Scientist: A serine stands out at this site, in the motif where carrier domains typically bear their phosphopantetheine arm. The target is a carrier domain-containing protein from Micromonosporaceae, and the binder is an 86-residue minibinder.

The target sequence is: MRRTRAGTVTAAQVSPPDVAAVVRAAWQEVFDTPHLADDADFFALGGSSLHAVRIIARVGEDLDLDVSVRAILETRTIRAMVSWVRAALADAGDGDRCDS

The starting design is: SELERLEAKIPLLMFEFYEAEFRRDYEAALRLARRVIREYERLRELRRRLGRRPTRSYRRMAREVEEMREFERGGVAKIAEARAAA

Predicted complex (target, then binder):
């Protein structure tokens, strides 16, 4: 059946994950607030080591991406983390590992 | 379990190490690096006893611990240099 093979599977598939939505949701859940500016600094929000680990775990789980807690120090904000994660996913999709 | 406890604890300590290093608090960073190394050695032995295969995240953890061992080897000099600059 032509219709079943192509159309049904495509129509049932969810779009690839929206990295910005995933990262924002992780920060919102961990800081327990729906109101976070994309440029709010992790430490100015009162972020702790526990907040960092929880954010990284949630983002890594949702995107199947191995993320070090060091990424929090390198990014500090939702906006910067979104960029960092997009770059990391592009490297993983290429199958060519660039470094740390 | 003990495995889960160690796997949750080590990333917390690593974050504290990176934060101390970022602040240039090298005495705190040295203490934290030593603590991470001790807990990682316990995790490594436990995973060996349980026959656990290395995962991608565990291999990354091992590389980061090696960086902390290098920091530990140079840490006395960094502390002395910071004290002399004060």
């Amino acid at each position: 059946m032509r219709r079943t093979r192509a159309g049904t599977v495509t129509a049932a598939q969810v779009s690839p994950p929206d990295v910005a939505a995933v990262v924002r949701a992780a920060w919102q859940e961990v800081f327990d607030t729906p109101h976070l500016a994309d440029d709010a600094d992790f430490f100015a929000l009162g972020g702790s080591s526990l907040h960092a680990v929880r954010i990284i775990a949630r983002v890594g789980e949702d995107l199947d991406l191995d993320v070090s807690v060091r990424a929090i120090l390198e990014t500090r904000t939702i906006r910067a983390m979104v960029s960092w994660v997009r770059a990391a996913l592009a490297d993983a999709g290429d199958g060519d590992r660039c470094d740390s | 379990s003990e495995l889960e406890r160690l796997e949750a604890k080590i990333p917390l300590l690593m974050f504290e190490f990176y934060e101390a290093e970022f602040r240039r608090d090298y005495e705190a960073a040295l203490r934290l690096a030593r603590r991470v190394i001790r807990e990682y050695e316990r995790l490594r032995e436990l995973r060996r006893r349980l026959g656990r295969r290395p995962t991608r995240s565990y291999r990354r953890m091992a590389r980061e611990v090696e960086e902390m061992r290098e920091f530990e080897r140079g840490g006395v000099a960094k502390i002395a240099e910071a004290r002399a600059a004060a």

How do they meet?

Colleague: Every structure and outcome here is a computer prediction, with nothing measured. Binder helix 1 lies against that serine, Ser49, and a hydrophobic target patch including Phe43, Val53, Val69 and Leu73. Helix 3 faces the target's polar Asp66, Ser68 and Arg70. Each edit is made on the best design so far, the template, and compared with it.

Scientist: What does P11L do in helix 1?

Colleague: Predicted affinity is higher, and this design becomes the template. The proline only grazes the target's Val53 and Val69, whereas leucine settles against Val53. The longer hydrophobic side chain probably fills space there, and removing a proline may also steady the helix.

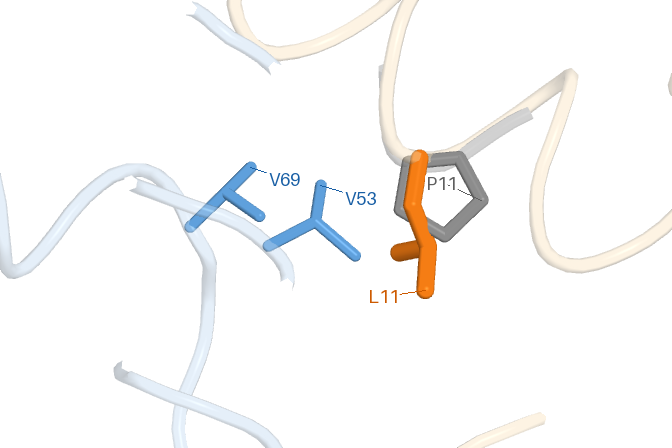
P11L beside target Val53 and Val69, with the old side chain gray, the new one orange and target residues blue. In every panel, a dashed line is a polar contact in that particular model; only those that persist from model to model count as bonds in the text.

Scientist: And F15M, one turn along?

Colleague: It ranks far worse. The binder's Phe15 nestles among target Phe42, Phe43, Ser49, Ala52, Val69, Ile72 and Leu73, and with methionine no reliable binding arrangement emerges. Methionine is hydrophobic too, so the ring's broad, rigid shape seems to matter.

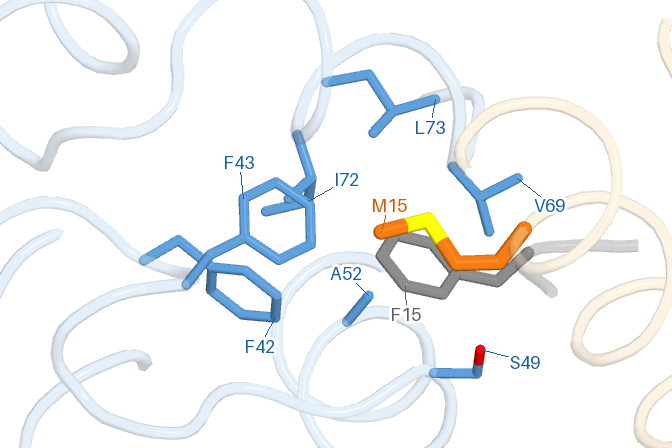
F15M among target Phe42, Phe43, Ser49, Ala52, Val69, Ile72 and Leu73.

Scientist: How does L12F fare?

Colleague: Predicted affinity decreases. The binder's Leu12 rests against target Ser49, Leu50 and Val53, while phenylalanine keeps Leu50 and Val53 but loses the serine. A stiff ring may follow this surface less closely than an aliphatic chain.

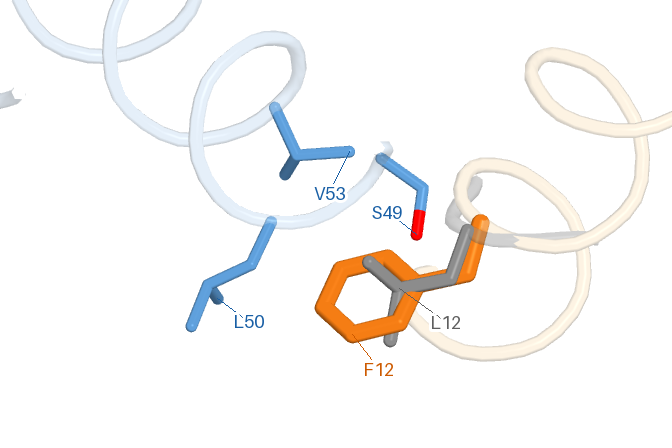
L12F beside target Ser49, Leu50 and Val53.

Scientist: What about F15S?

Colleague: Predicted affinity is far lower. The binder can no longer be placed with confidence. Small, polar serine presumably leaves empty the hydrophobic hollow that the ring fills.

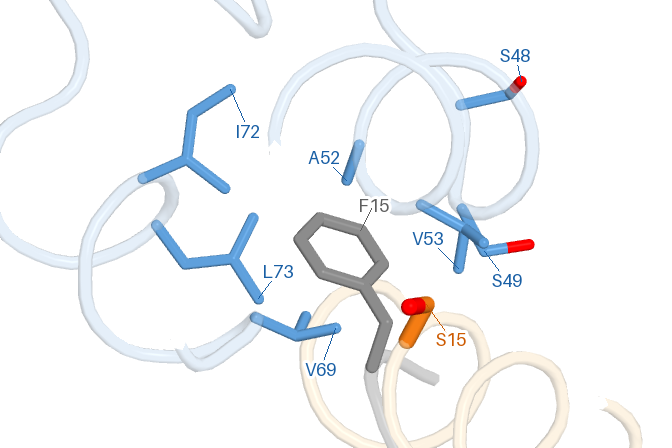
F15S with nearby target residues, including Ser49, Ala52, Val69 and Ile72.

Scientist: Over on helix 3, what comes of E67R?

Colleague: That edit is expected to hurt. The binder's Glu67 forms a salt bridge with target Arg70, and arginine puts a positive charge near that same positive residue. Repulsion is the likely cost.

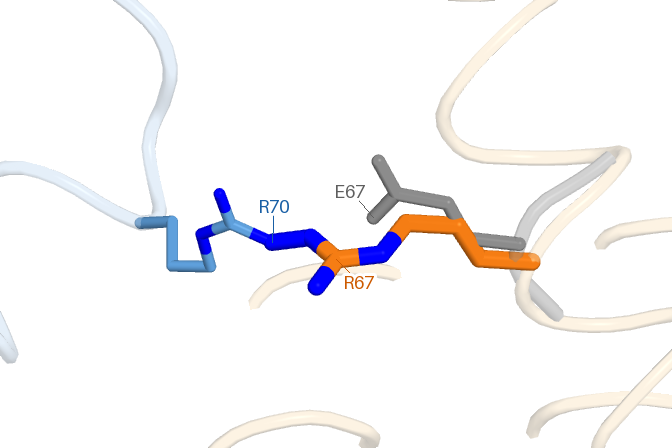
E67R beside target Arg70.

Scientist: And M14R, back on helix 1?

Colleague: The design ranks far worse. The binder's Met14 only brushes target Val69, yet arginine leaves the complex without a dependable pose. So light a contact hardly explains that, though a charge may be poorly tolerated beside the hydrophobic patch.

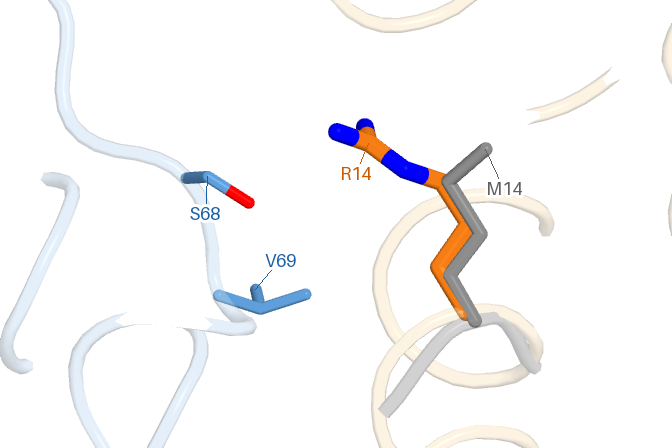
M14R laid onto the earlier design's pose, near target Ser68 and Val69.

Scientist: What happens with S57Y?

Colleague: Predicted affinity is lower. The binder's Ser57, in helix 3, skims target Asp66, and tyrosine skims both Asp66 and Ala57. Elsewhere, binder Arg56 gains contact with target Gly60, and binder Glu67 loses its salt bridge. The ring may disturb its neighbors while adding little packing, but the cause is unclear.

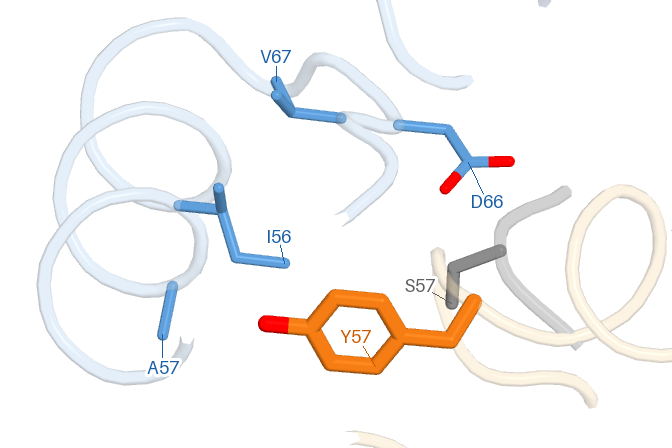
S57Y near target Ile56, Ala57, Asp66 and Val67, with the old binder laid onto the new pose.

Scientist: Where does Y18K land?

Colleague: It ranks worse. Tyr18, on binder helix 1, lies against target Val69, Arg70 and Leu73, whereas lysine meets Phe43 and Leu73 in a shifted pose. Binder Phe22 picks up target Phe43 and Ala44, but Leu11 leaves target Val53, and Leu12 leaves Ser49 and Leu50. Binder Arg60 also ends up near the like-charged target Arg70. The tyrosine ring seems to help hold the helix in register.

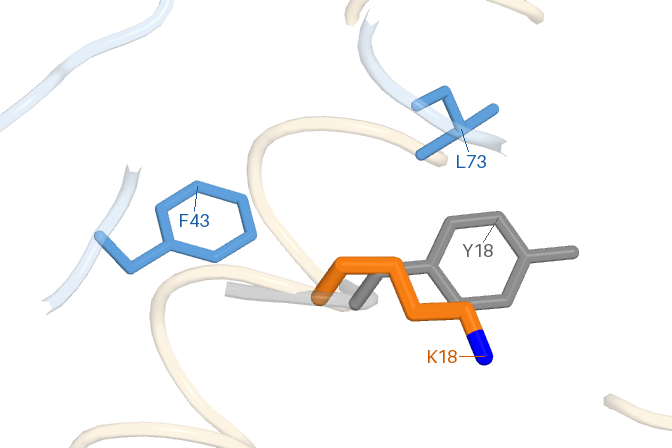
Y18K near target Phe43 and Leu73, with the old binder laid onto the new pose.

Scientist: What is the prediction for F15R?

Colleague: A large decrease in predicted affinity. No trustworthy pose remains to replace the ring's packing. Arginine has bulk, but burying its charge among hydrophobic side chains is probably costly, and like methionine and serine it lacks the aromatic shape.

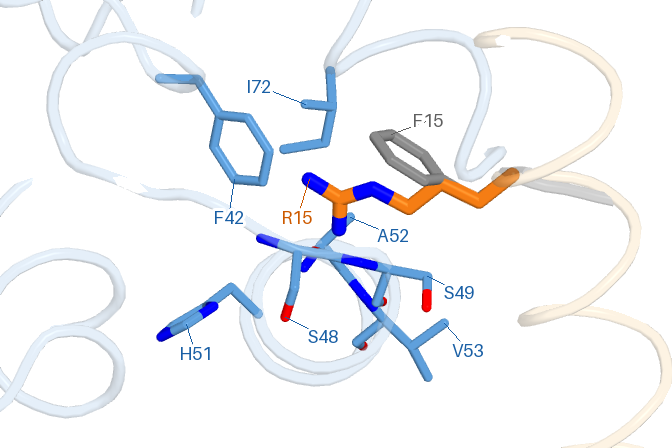
F15R laid onto the earlier design's pose, with target residues including Phe42, Ser49, Ala52 and Ile72.

Scientist: How about L11F?

Colleague: It ranks far below the template. Leucine and phenylalanine both sit against target Val53, so the contacts don't explain the drop. Perhaps there is comfortable room for more than proline, but not for a wide ring.

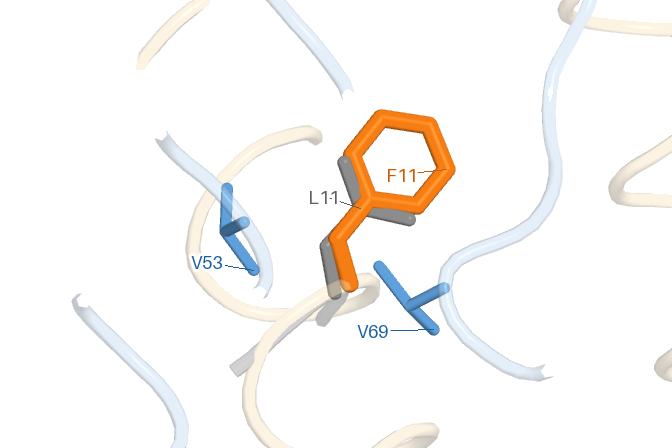
L11F beside target Val53 and Val69.

Scientist: And E64Y in helix 3?

Colleague: It is expected to hurt badly. The binder's Glu64 hydrogen-bonds to target Ser68, and with tyrosine the binder's placement becomes uncertain. A carboxylate is a good acceptor for a serine hydroxyl, and the bulky ring likely cannot reproduce that geometry.

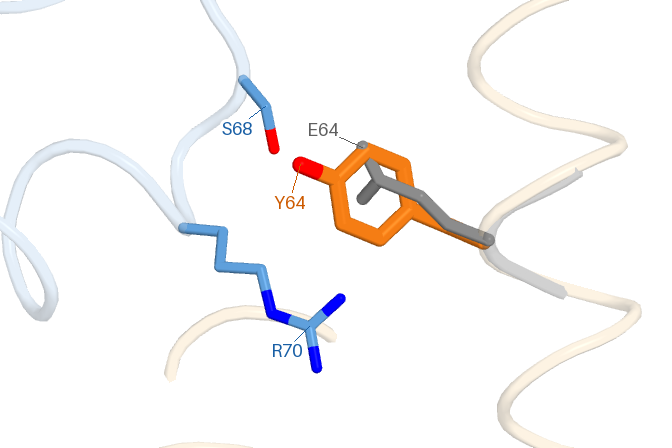
E64Y laid onto the earlier design's pose, near target Ser68 and Arg70.

Scientist: What does E67Q change?

Colleague: Predicted affinity stays about the same, so the template keeps glutamate. Glutamine gives up the salt bridge to target Arg70 and finds no lasting contact, while binder Phe22 gains one with target Leu73. The bridge looks dispensable, which suggests that E67R suffers mainly from its added positive charge.

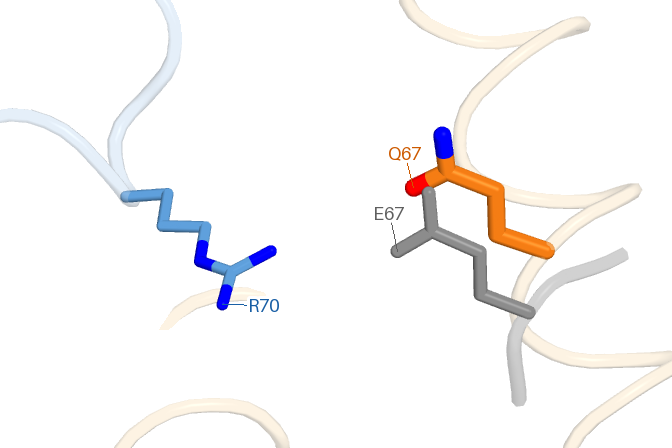
E67Q beside target Arg70.

Scientist: How does Y18R compare with the template?

Colleague: Predicted affinity is much lower. Like lysine, arginine trades target Val69 and Arg70 for Phe43 while keeping Leu73. The pose moves again, with the same gains at binder Phe22, the same losses at Leu11 and Leu12, and binder Arg60 close to target Arg70. These contacts don't show why arginine costs more than lysine.

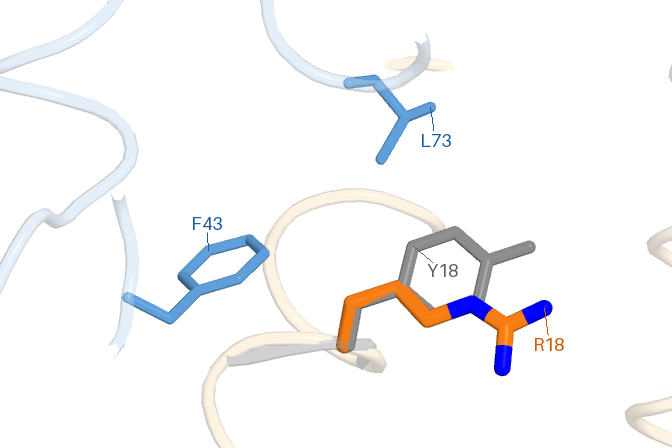
Y18R near target Phe43 and Leu73, with the old binder laid onto the new pose.

Scientist: What about R60N in helix 3?

Colleague: The design ranks worse. The binder's Arg60 lies along target Asp66 and Ser68 and forms a salt bridge with the aspartate. Asparagine still touches Asp66 and hydrogen-bonds to it, but loses Ser68. A short, neutral side chain apparently cannot match arginine's reach and charge.

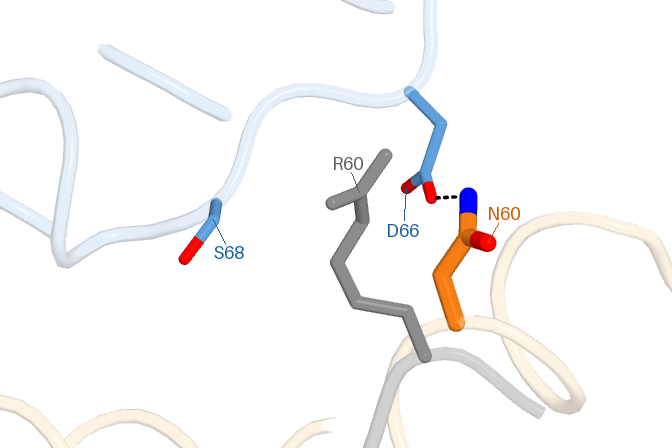
R60N beside target Asp66 and Ser68.

Scientist: And L12M?

Colleague: Predicted affinity increases, and the edit joins P11L in the template. Methionine touches target Ser49, Leu50 and Val53 just as leucine does, so no new partner explains the gain. Its flexible, unbranched chain may mold to this surface better than leucine or phenylalanine.

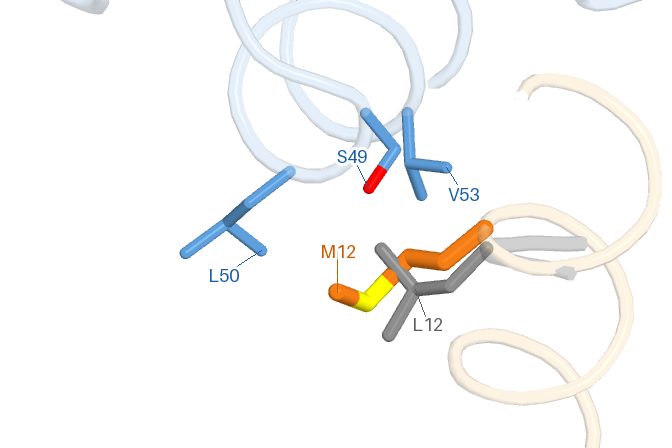
L12M beside target Ser49, Leu50 and Val53.

Scientist: What follows from R60E?

Colleague: Predicted affinity decreases sharply. Glutamate stays against target Asp66 but loses the salt bridge and the Ser68 contact, and binder Glu16 stops packing against target Ser49. Setting one acid beside another plausibly explains a larger penalty than neutral asparagine brings.

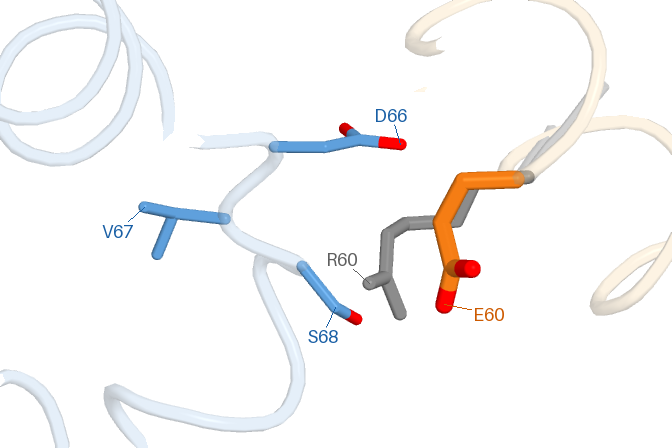
R60E beside target Asp66, Val67 and Ser68.

Scientist: How does E16L do in helix 1?

Colleague: It ranks about level, and the template is unchanged. The binder's Glu16 both touches and hydrogen-bonds to target Ser49, while leucine only touches it. That bond seems to add little, perhaps because water competes for it.

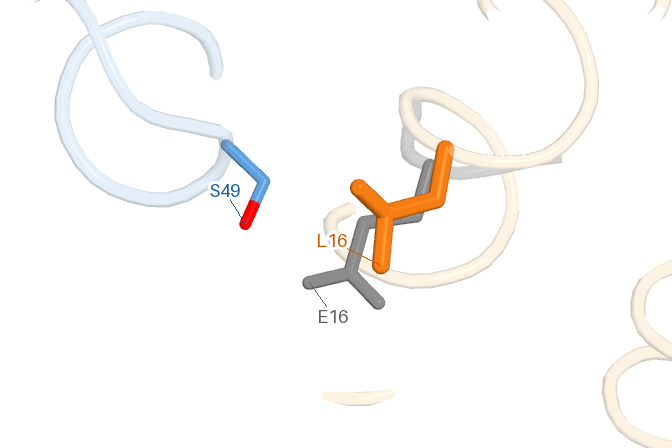
E16L beside target Ser49.

Scientist: Which design is best overall?

Colleague: P11L/L12M, which ranks better than the start and has a confidently predicted interface.

Its sequence is: SELERLEAKILMLMFEFYEAEFRRDYEAALRLARRVIREYERLRELRRRLGRRPTRSYRRMAREVEEMREFERGGVAKIAEARAAA

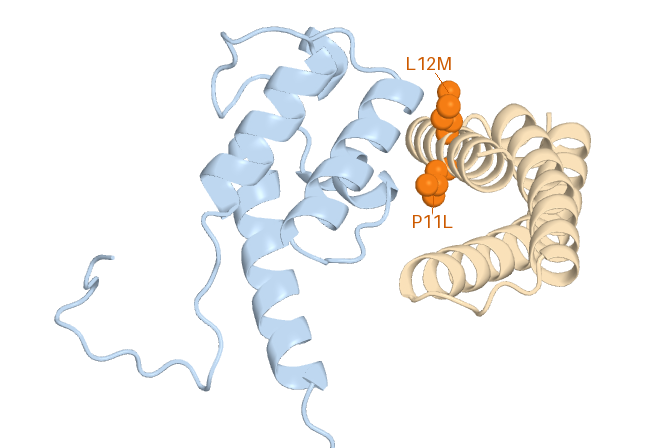
The whole final complex, with the target pale blue, the binder pale orange and the P11L/L12M side chains as orange spheres.

Scientist: So what does this target want from a binder?

Colleague: The predictions favor a hydrophobic face on helix 1, built around Phe15 in the hollow by target Phe42, Phe43 and Ile72, with Tyr18 over target Val69, Arg70 and Leu73. Near target Val53 they prefer medium-sized, nonaromatic side chains: leucine at binder position 11 and methionine at 12. On helix 3 they favor polar partners, Arg60 for target Asp66 and Glu64 for target Ser68. The binder's Glu16 and Glu67 look more negotiable, accepting leucine and glutamine respectively.

The predictions argue against replacing the binder's rings at 15 and 18, or adding rings at 11, 12, 57 or 64. They also disfavor positive charge at 14, 15 or 18, along the hydrophobic patch, and like charges facing the target's Asp66 or Arg70.